Side-chain choices in a nanobody designed against a competence-specific regulator

The target was a competence-specific regulator from Amphritea balenae, and the sequence used may be a single domain of it.

Target sequence: MAALPGLGPKSAQWLAQVGIITEQQLRKLGPVRAFLLLERGCSVKPSLNFLYAMVGALEERHWQDVALHDKARLLMELESYREMDQFFE

Its site was mostly helical, offering nonpolar side chains such as L29, L37, M84, F87 and F88 alongside the positively charged K28, R33 and R40. The binder was a nanobody of 121 residues, numbered sequentially along the chain rather than by an antibody scheme.

Starting nanobody: QVQLVESGGGSVQAGGSLRLSCAASGYLDDIDPIAWFRQAPGKGDERVAVIYIITGYTNYADSVKGRFTISQDNAKNTVYLQMNSLKPEDTALYYCASGGLGTTSRAGINWGQGTQVTVSS

Backbone model:
């Protein structure tokens, strides 16, 4: 697996548990959908900080900057995609 | 707009197998996730299996786990539902649906028309 800048080996291990092993996969899927897959398929429930870290890795921003400026948008997207996932599951 | 067309339904005796196909009019990577649903007479819809195309992640309803397998063939833009050890209670109209990347409302879901599966005892 190729590591993303800003994500450590543990993060890569968790993403691999749900089939995300490349930056291209994460970028196409998007961090919010990846987070929802981890909630259901990973052995450890991910924290919101991990969501911010994935956004930061893709946008070359520190996860704390993401948490400060993008939290409301990300939480709304998370709830919308969660409802869609519940519909498909 | 992506169109989904199901095929492979039919009649089979209990214990038998069928493979359903869900052919997409576009690339599978652009429609994610894809799921199979079923509707038995007089009952509501049941979510049977889902596949997240980009990652290959799958999940199943408890009632079919171990008997059904969902898979994808990106070259053919087709998702399959392999149904083994079929039971009369599996009798239903089977249809696929896709959310598409970026779809956040049910109004944006693409639905197939369905294929009938009948399992006789």
């Amino acid at each position: 697996m190729a590591a993303l800048p800003g994500l450590g080996p543990k993060s890569a291990q968790w993403l691999a548990q749900v089939g995300i092993i490349t930056e291209q996969q994460l970028r196409k899927l998007g961090p919010v959908r990846a987070f929802l897959l981890l909630e259901r398929g990973c052995s450890v429930k991910p924290s919101l900080n991990f969501l911010y870290a994935m956004v930061g890795a893709l946008e070359e921003r520190h996860w704390q900057d993401v948490a400060l400026h993008d939290k409301a948008r990300l939480l709304m997207e998370l709830e919308s995609y969660r409802e869609m996932d519940q519909f498909f599951e | 707009q992506v169109q989904l067309v199901e095929s492979g339904g039919g009649s089979v005796q209990a214990g038998g197998s069928l493979r359903l196909s869900c052919a997409a009019s576009g690339y599978l990577d652009d429609i994610d996730p894809i799921a199979w649903f079923r509707q038995a007479p007089g009952k509501g819809d049941e979510r049977v299996a889902v596949i997240y195309i980009i990652t290959g992640y799958t999940n199943y309803a408890d009632s079919v786990k171990g008997r059904f397998t969902i898979s994808q063939d990106n070259a053919k833009n087709t998702v399959y539902l392999q149904m083994n050890s079929l039971k009369p209670e599996d009798t239903a109209l089977y249809y696929c649906a896709s959310g598409g990347l970026g779809t956040t409302s049910r109004a944006g879901i693409n639905w197939g028309q369905g294929t009938q599966v009948t399992v006789s005892s």

At the start, the binder's CDR1 loop formed salt bridges with target K28 and R33. Its CDR2 lay over target G19, I20, L29 and L37, while CDR3 and several framework residues gathered around target F87 and F88.

All structures and outcomes described here came from computation, and none was measured in an experiment. Each step made substitutions in the reference, meaning the best binder so far, and was compared with it.

Step 1. T to V at position 55 and R to P at position 106 were together predicted to be beneficial, and the variant became the reference. In CDR2, V55 rested against target G19 and I20 as threonine had, with a methyl in place of a hydroxyl, which may suit that nonpolar spot. In CDR3, R106 had touched target F87, whereas P106 met E83, and binder T103 gained contact with target M84. Either substitution could have supplied the gain.

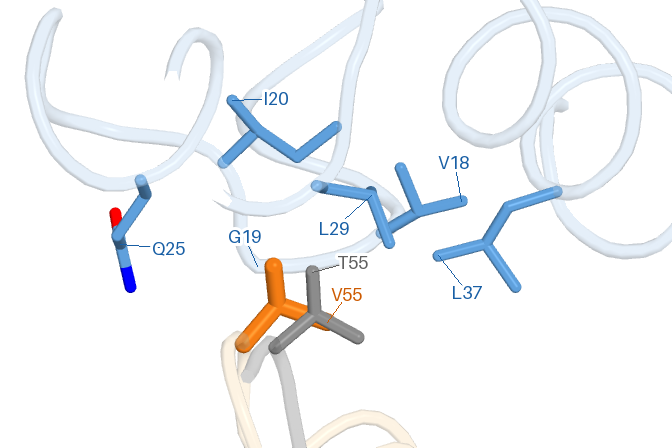
T to V at position 55 near target G19 and I20, with the old side chain gray, the new one orange and target residues blue. Throughout, dashed lines are the polar contacts of just the one model drawn; the description keeps to bonds found in a majority of the models.

Step 2. Four substitutions, D to N at position 29, P to A at 33, Y to I at 52 and S to V at 98, were predicted to be strongly deleterious. No reliable pose emerged. Binder Y52 had lain against target L37 and hydrogen-bonded to R40 and D85, bonds that an isoleucine side chain cannot make, and binder P33 had sat on target F88. Losing either was a plausible cause, while positions 29 and 98 had only grazed the target.

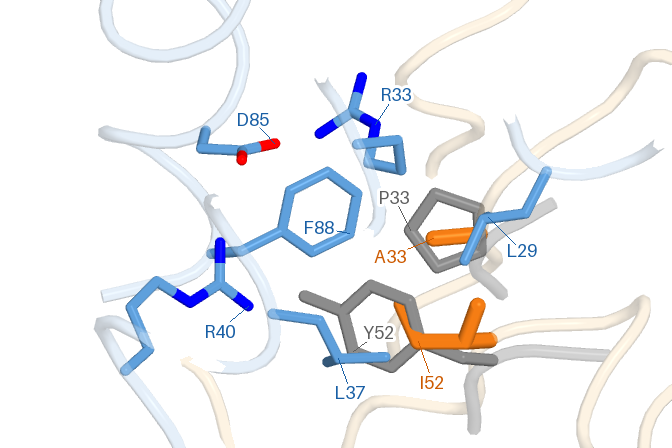
Y to I at position 52 and P to A at 33, with target L37, R40, D85 and F88.

Step 3. A to W at position 97, G to Y at 100, T to I at 103 and T to Y at 104 made a strongly deleterious set in the prediction. The variant could not be placed with confidence. Binder T103 had contacted target M84, T104 had contacted S80 and Y81, and the other two had scarcely reached the target. Enlarging four CDR3 residues at once may have crowded the loop.

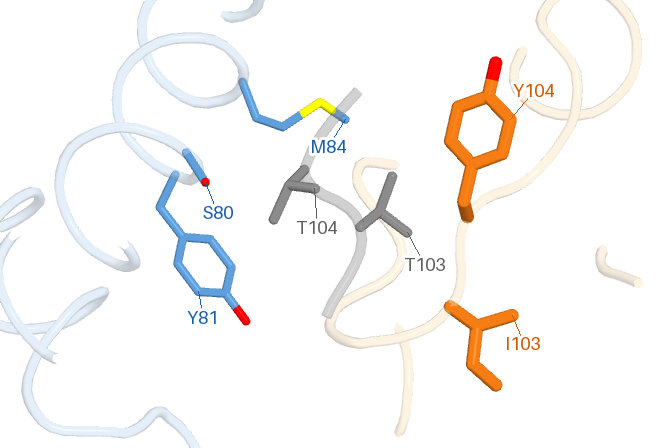
T to Y at position 104 and T to I at 103, overlaid on the earlier pose beside target S80, Y81 and M84.

Step 4. G to A at position 99, with T to S at 103, was predicted to be beneficial, and both were carried forward. The new methyl of binder A99 settled against target M84 and F88, which glycine had only brushed, suggesting that it filled a small nonpolar gap. Binder S103 largely withdrew from M84. In CDR1, the salt bridge to target K28 passed from D30 to D29, and D32 gained packing against target R33.

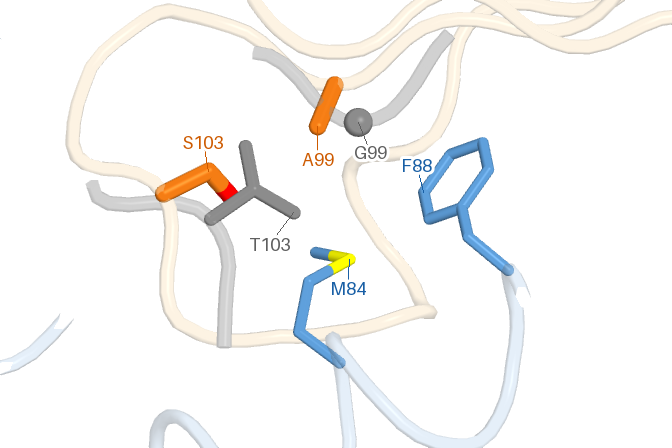
G to A at position 99 and T to S at 103, with target M84 and F88.

Step 5. For V to T at position 55 and P to R at 106, the predicted effect was strongly deleterious. Both restored starting residues. Binder R106 regained target F87, but position 55 moved from target G19 and I20 to L37, and binder Y52 and Y57 lost their contacts with L37 and G41, respectively. New hydrogen bonds to target E89 evidently did not compensate. This supported the pair from step 1 without separating its members.

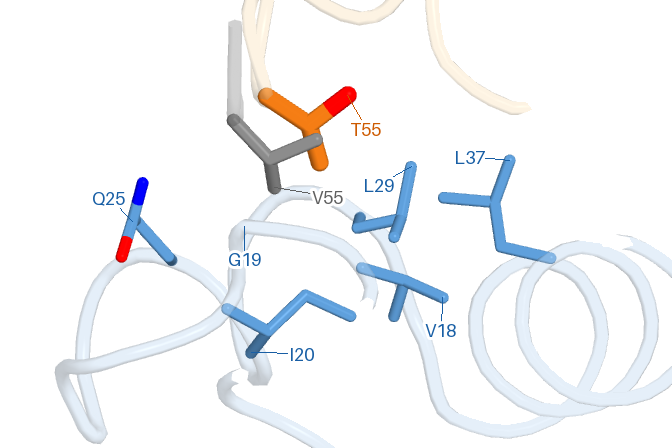
V to T at position 55, with target G19, I20 and L37.

Step 6. S to M at position 103 and P to Y at 106 were predicted to be deleterious. Binder M103 made no more contact than serine had. Y106, unlike the proline, lay against target M84 and F87 and hydrogen-bonded to the backbone of E83. However, binder A99 lost M84 and binder I109 lost F88, so the new contacts may have come at the expense of existing ones.

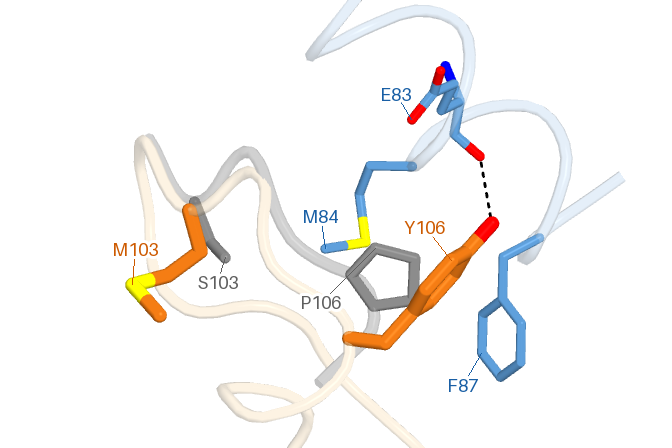
P to Y at position 106 and S to M at 103, with target E83, M84 and F87.

Step 7. The combination of P to D at position 33, I to Q at 54, L to D at 101 and I to V at 109 was predicted to be strongly deleterious. It gave no dependable pose. All four original residues had made packing contacts: P33 with target F88, I54 with Q25, K28 and L29, L101 with K28, and I109 with M84, F87 and F88. Making three of them polar and shortening the fourth probably removed too much nonpolar surface.

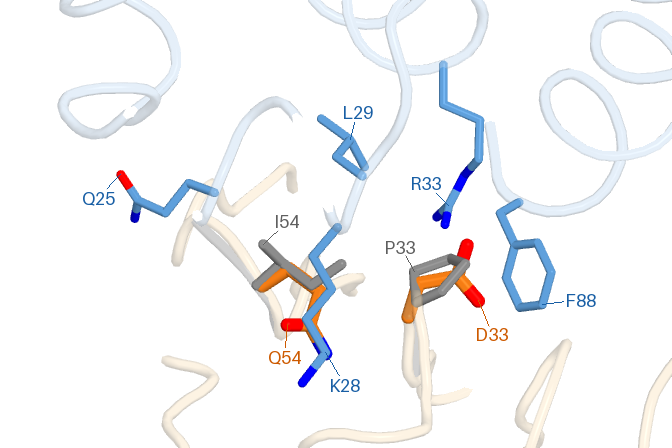
I to Q at position 54 and P to D at 33, overlaid on the earlier pose with target K28, L29 and F88.

Step 8. V to T at position 55, paired with S to T at 103, was strongly deleterious by prediction. Binder T55 kept the contacts with target G19 and I20, and T103 gained a backbone hydrogen bond to target R33. Binder P106 picked up target M84 as A99 lost it, and G102 lost its backbone hydrogen bond to target Y81. Since step 5 also contained T55, a preference for valine was a reasonable inference, though neither step isolated it.

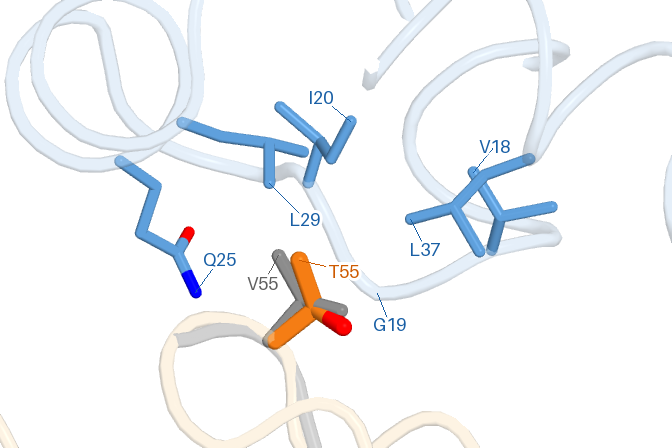
V to T at position 55, with target V18, G19 and I20.

Step 9. I to Q at position 54 and A to I at 99 were predicted to be strongly deleterious. The modelled pose was unreliable. Glutamine put a polar amide where binder I54 had covered target L29 and the side chains of Q25 and K28. Isoleucine may also have been too large for the space binder A99 occupied against target M84 and F88.

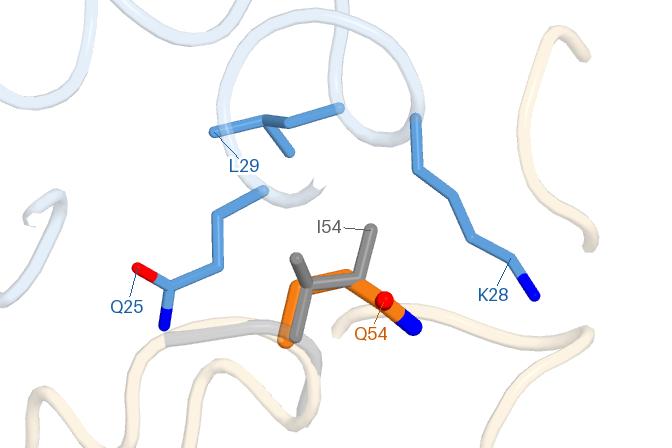
I to Q at position 54, with target Q25, K28 and L29.

Step 10. With D to N at position 30 and I to V at 54, the prediction was deleterious. Position 30 had no consistent target contact in either form. Binder V54 retained target Q25 and K28 but no longer reached L29, suggesting that the side chain was too short. Binder D32, Y52 and A99 also lost contacts with target R33, D85 and M84, respectively.

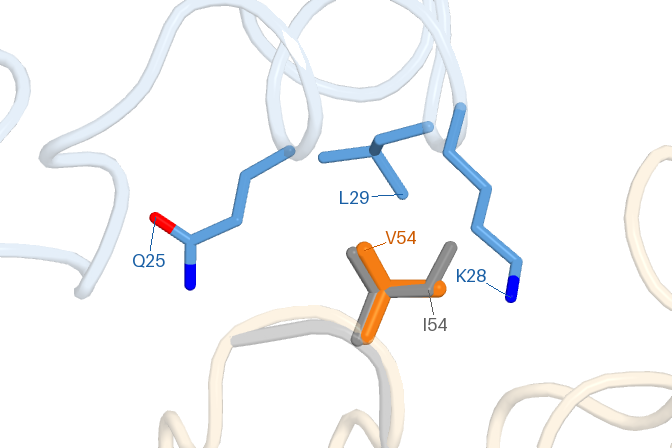
I to V at position 54, with target Q25, K28 and L29.

Step 11. I to L at position 54 and L to F at 101 were predicted to be beneficial, giving a new reference. Binder L54 held target K28 and L29 but gave up Q25, including a backbone hydrogen bond. F101 touched both target K28 and R33, where leucine had reached only K28. An aromatic ring can lie favorably against long, positively charged side chains, which may have offset the loss of binder D29's salt bridge and hydrogen bond to K28 and of D32's packing against R33.

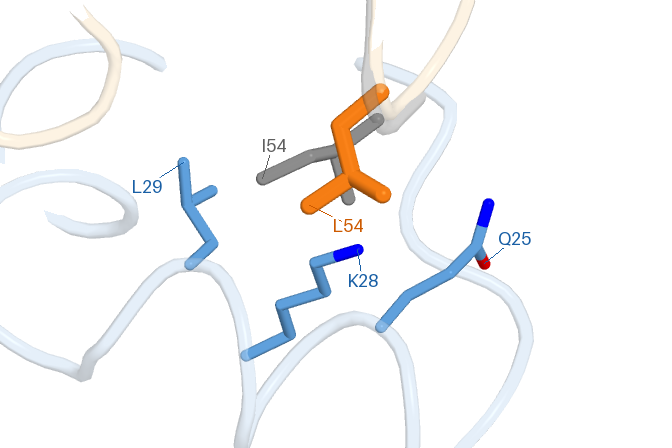
I to L at position 54, with target Q25, K28 and L29.

Step 12. A to L at position 97 and A to S at 107 had a strongly deleterious predicted effect. No trustworthy pose was found. Binder A97 had only grazed target F88, and A107 had made no lasting target contact, so the contacts did not explain the result or say which substitution mattered.

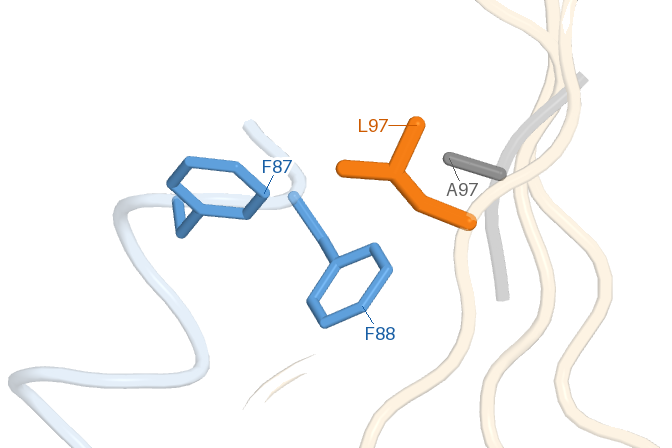
A to L at position 97, with target F87 and F88.

Step 13. Y to R at position 52, together with I to M at 109, was predicted to be strongly deleterious. The complex could not be modelled confidently. Binder Y52 had contacted target L37 and hydrogen-bonded to D85, and arginine there may have been repelled by nearby target R33 and R40. Methionine also replaced the branched side chain that had fitted against target M84 and F87.

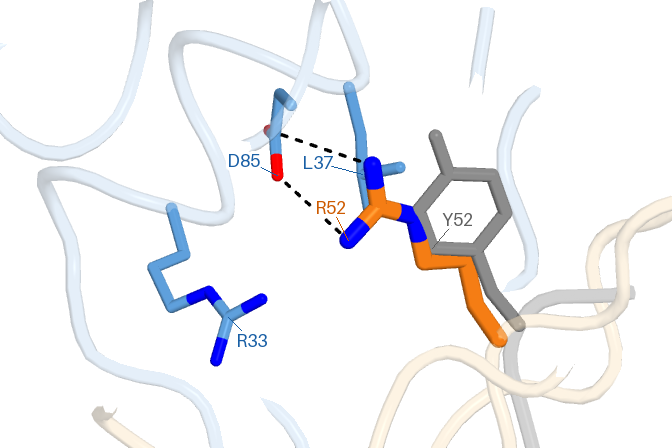
Y to R at position 52, with target R33, L37 and D85.

Step 14. S to V at position 98 and S to W at 105 came out as strongly deleterious in the prediction. Binder V98 remained at the fringe of target F88. W105 reached target S80, where serine had merely brushed M84, but binder T104 lost S80 and Y81, and binder F101 left target K28 for Y81 and M84. The large ring may have pushed CDR3 out of its arrangement.

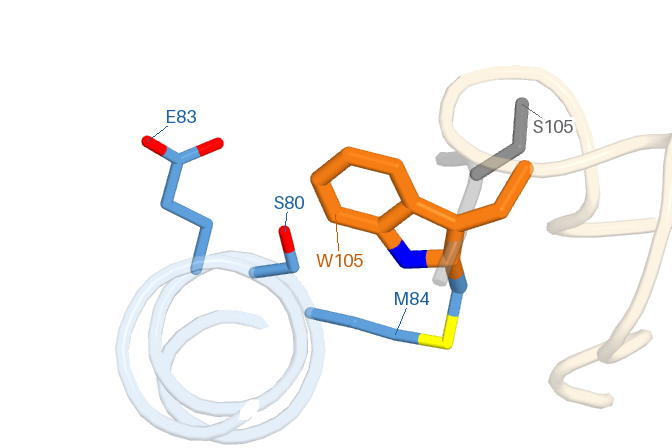
S to W at position 105, with target S80, E83 and M84.

Step 15. I to V at position 34, A to L at 97, G to D at 100 and S to T at 103 were predicted to be beneficial, and all four entered the reference. Binder L97 packed against target F87 and F88, where alanine had hardly reached F88, and framework F37 gained F88. Binder A99, P106 and W111 lost target M84, E83 and F87, respectively. V34 and D100 made no consistent target contact, and T103 stayed marginal. L97 was the most visible candidate for the gain, but step 12 showed that its effect depended on the accompanying substitutions.

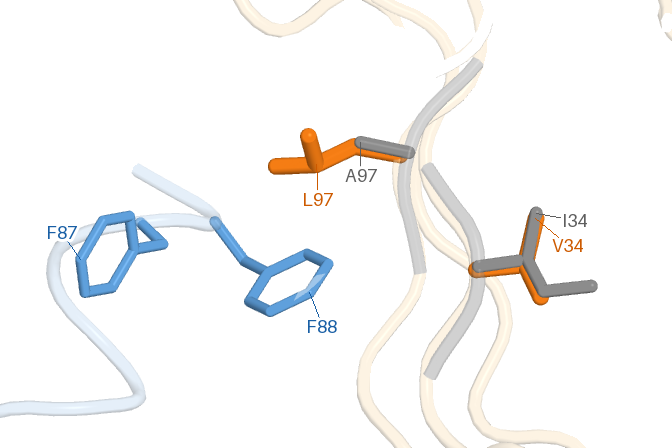
A to L at position 97 and I to V at 34, with target F87 and F88.

Step 16. V to H at position 55 and F to E at 101 were predicted to be strongly deleterious. No convincing pose resulted. Histidine brought a larger, polar ring to where binder V55 had met target G19. Glutamate might seem a natural partner for target K28 and R33, but it removed the ring that had lain against them. As in step 7, an acid at position 101 accompanied a poor prediction, though never on its own.

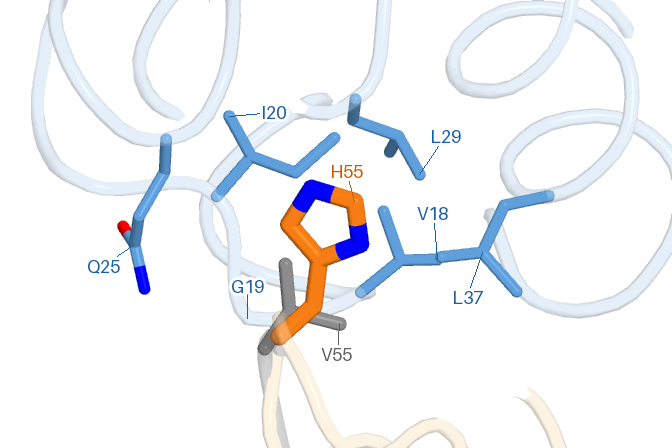
V to H at position 55, overlaid on the earlier pose with target V18, G19 and I20.

Step 17. For Y to I at position 52 and Y to F at 57, the predicted outcome was strongly deleterious. Binder F57 kept the tyrosine's contacts with target V18, L37 and G41. I52 scarcely reached L37 and lost both the packing and the hydrogen bond with target R40, making it the likelier cause. Binder R47 was no longer close to the like-charged R40, but any relief was insufficient.

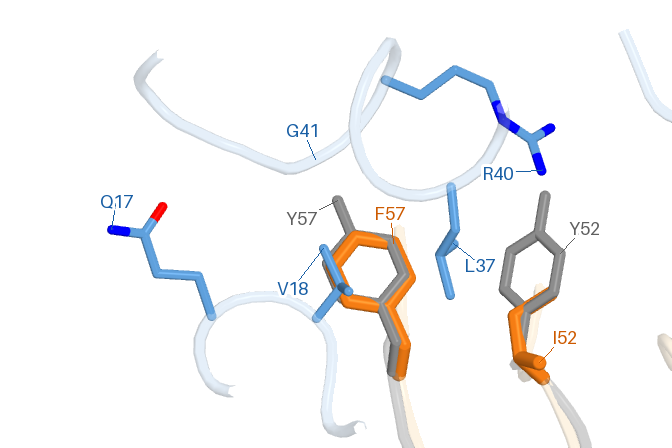
Y to F at position 57 and Y to I at 52, with target V18, L37, R40 and G41.

Step 18. D to Q at position 32 and S to V at 98 were predicted to be strongly deleterious. The pose was again uncertain. Binder D32 had no stable target contact in the reference and S98 only skimmed target F88, so the contacts offered no explanation. V98 had also appeared in steps 2 and 14, hinting at an effect on loop shape.

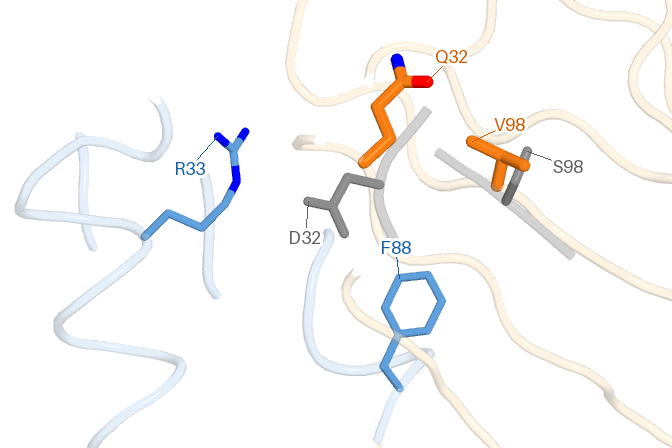
S to V at position 98 and D to Q at 32, with target R33 and F88.

Step 19. D to G at position 32 and L to I at 97 formed a pair predicted to be strongly deleterious. Binder I97 touched target F87 and F88 just as leucine had, and position 32 still had no consistent partner. The contacts left this result unexplained, although added flexibility in CDR1 or altered branching at position 97 could have contributed.

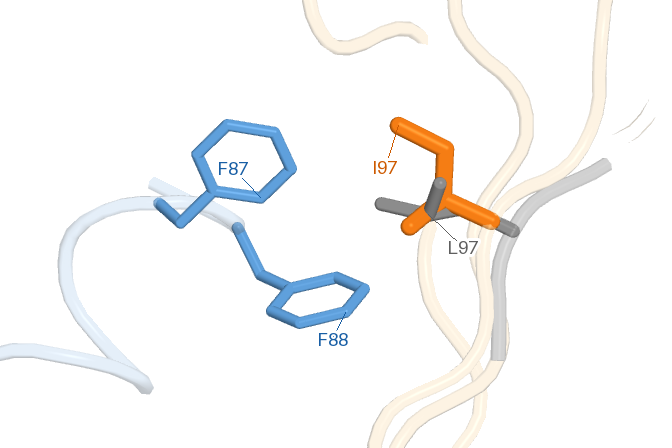
L to I at position 97, with target F87 and F88.

The best design overall was the reference from step 15, which had a confidently modelled interface and was predicted to be far better than the start. It carried V34, L54, V55, L97, A99, D100, F101 and P106, with position 103 back at its original threonine.

Final nanobody: QVQLVESGGGSVQAGGSLRLSCAASGYLDDIDPVAWFRQAPGKGDERVAVIYILVGYTNYADSVKGRFTISQDNAKNTVYLQMNSLKPEDTALYYCLSADFGTTSPAGINWGQGTQVTVSS

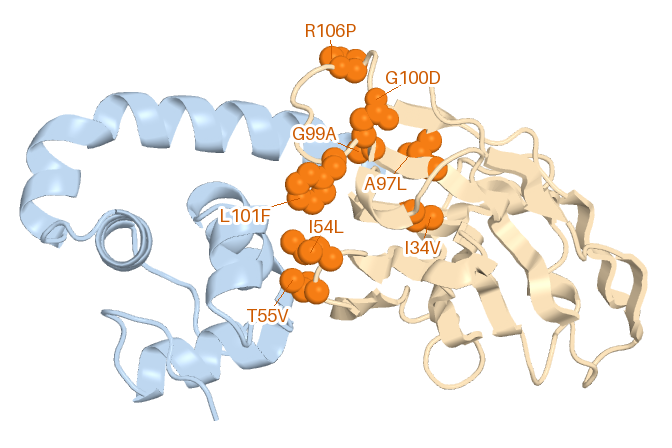
The whole final complex, with the target pale blue, the binder pale orange and side chains that differ from the start as orange spheres.

Because substitutions always came in groups, preferences at single positions remained inferences. The predictions favored nonpolar cover for target M84, F87 and F88, supplied by binder P33, A35, F37, L97, A99, P106 and I109, with a small side chain at position 99. Beside this patch, binder G102 and T104 held target Y81.

Across the rest of the site, they favored tyrosine at binder position 52, to pack against target L37 and hydrogen-bond to R40, with the ring of Y57 covering target V18, L37 and G41. Position 54 suited a nonpolar side chain long enough to reach target L29, position 55 a valine against G19, and position 101 an aromatic ring against K28 and R33.

The predictions argued against polar replacements at binder positions 54, 55 and 101, loss of Y52, valine at 98, replacement of D32, and large side chains at 99 or 103 to 106. Despite the target's charged residues, the favored changes mainly adjusted nonpolar fit, and the starting salt bridges were absent from the final model.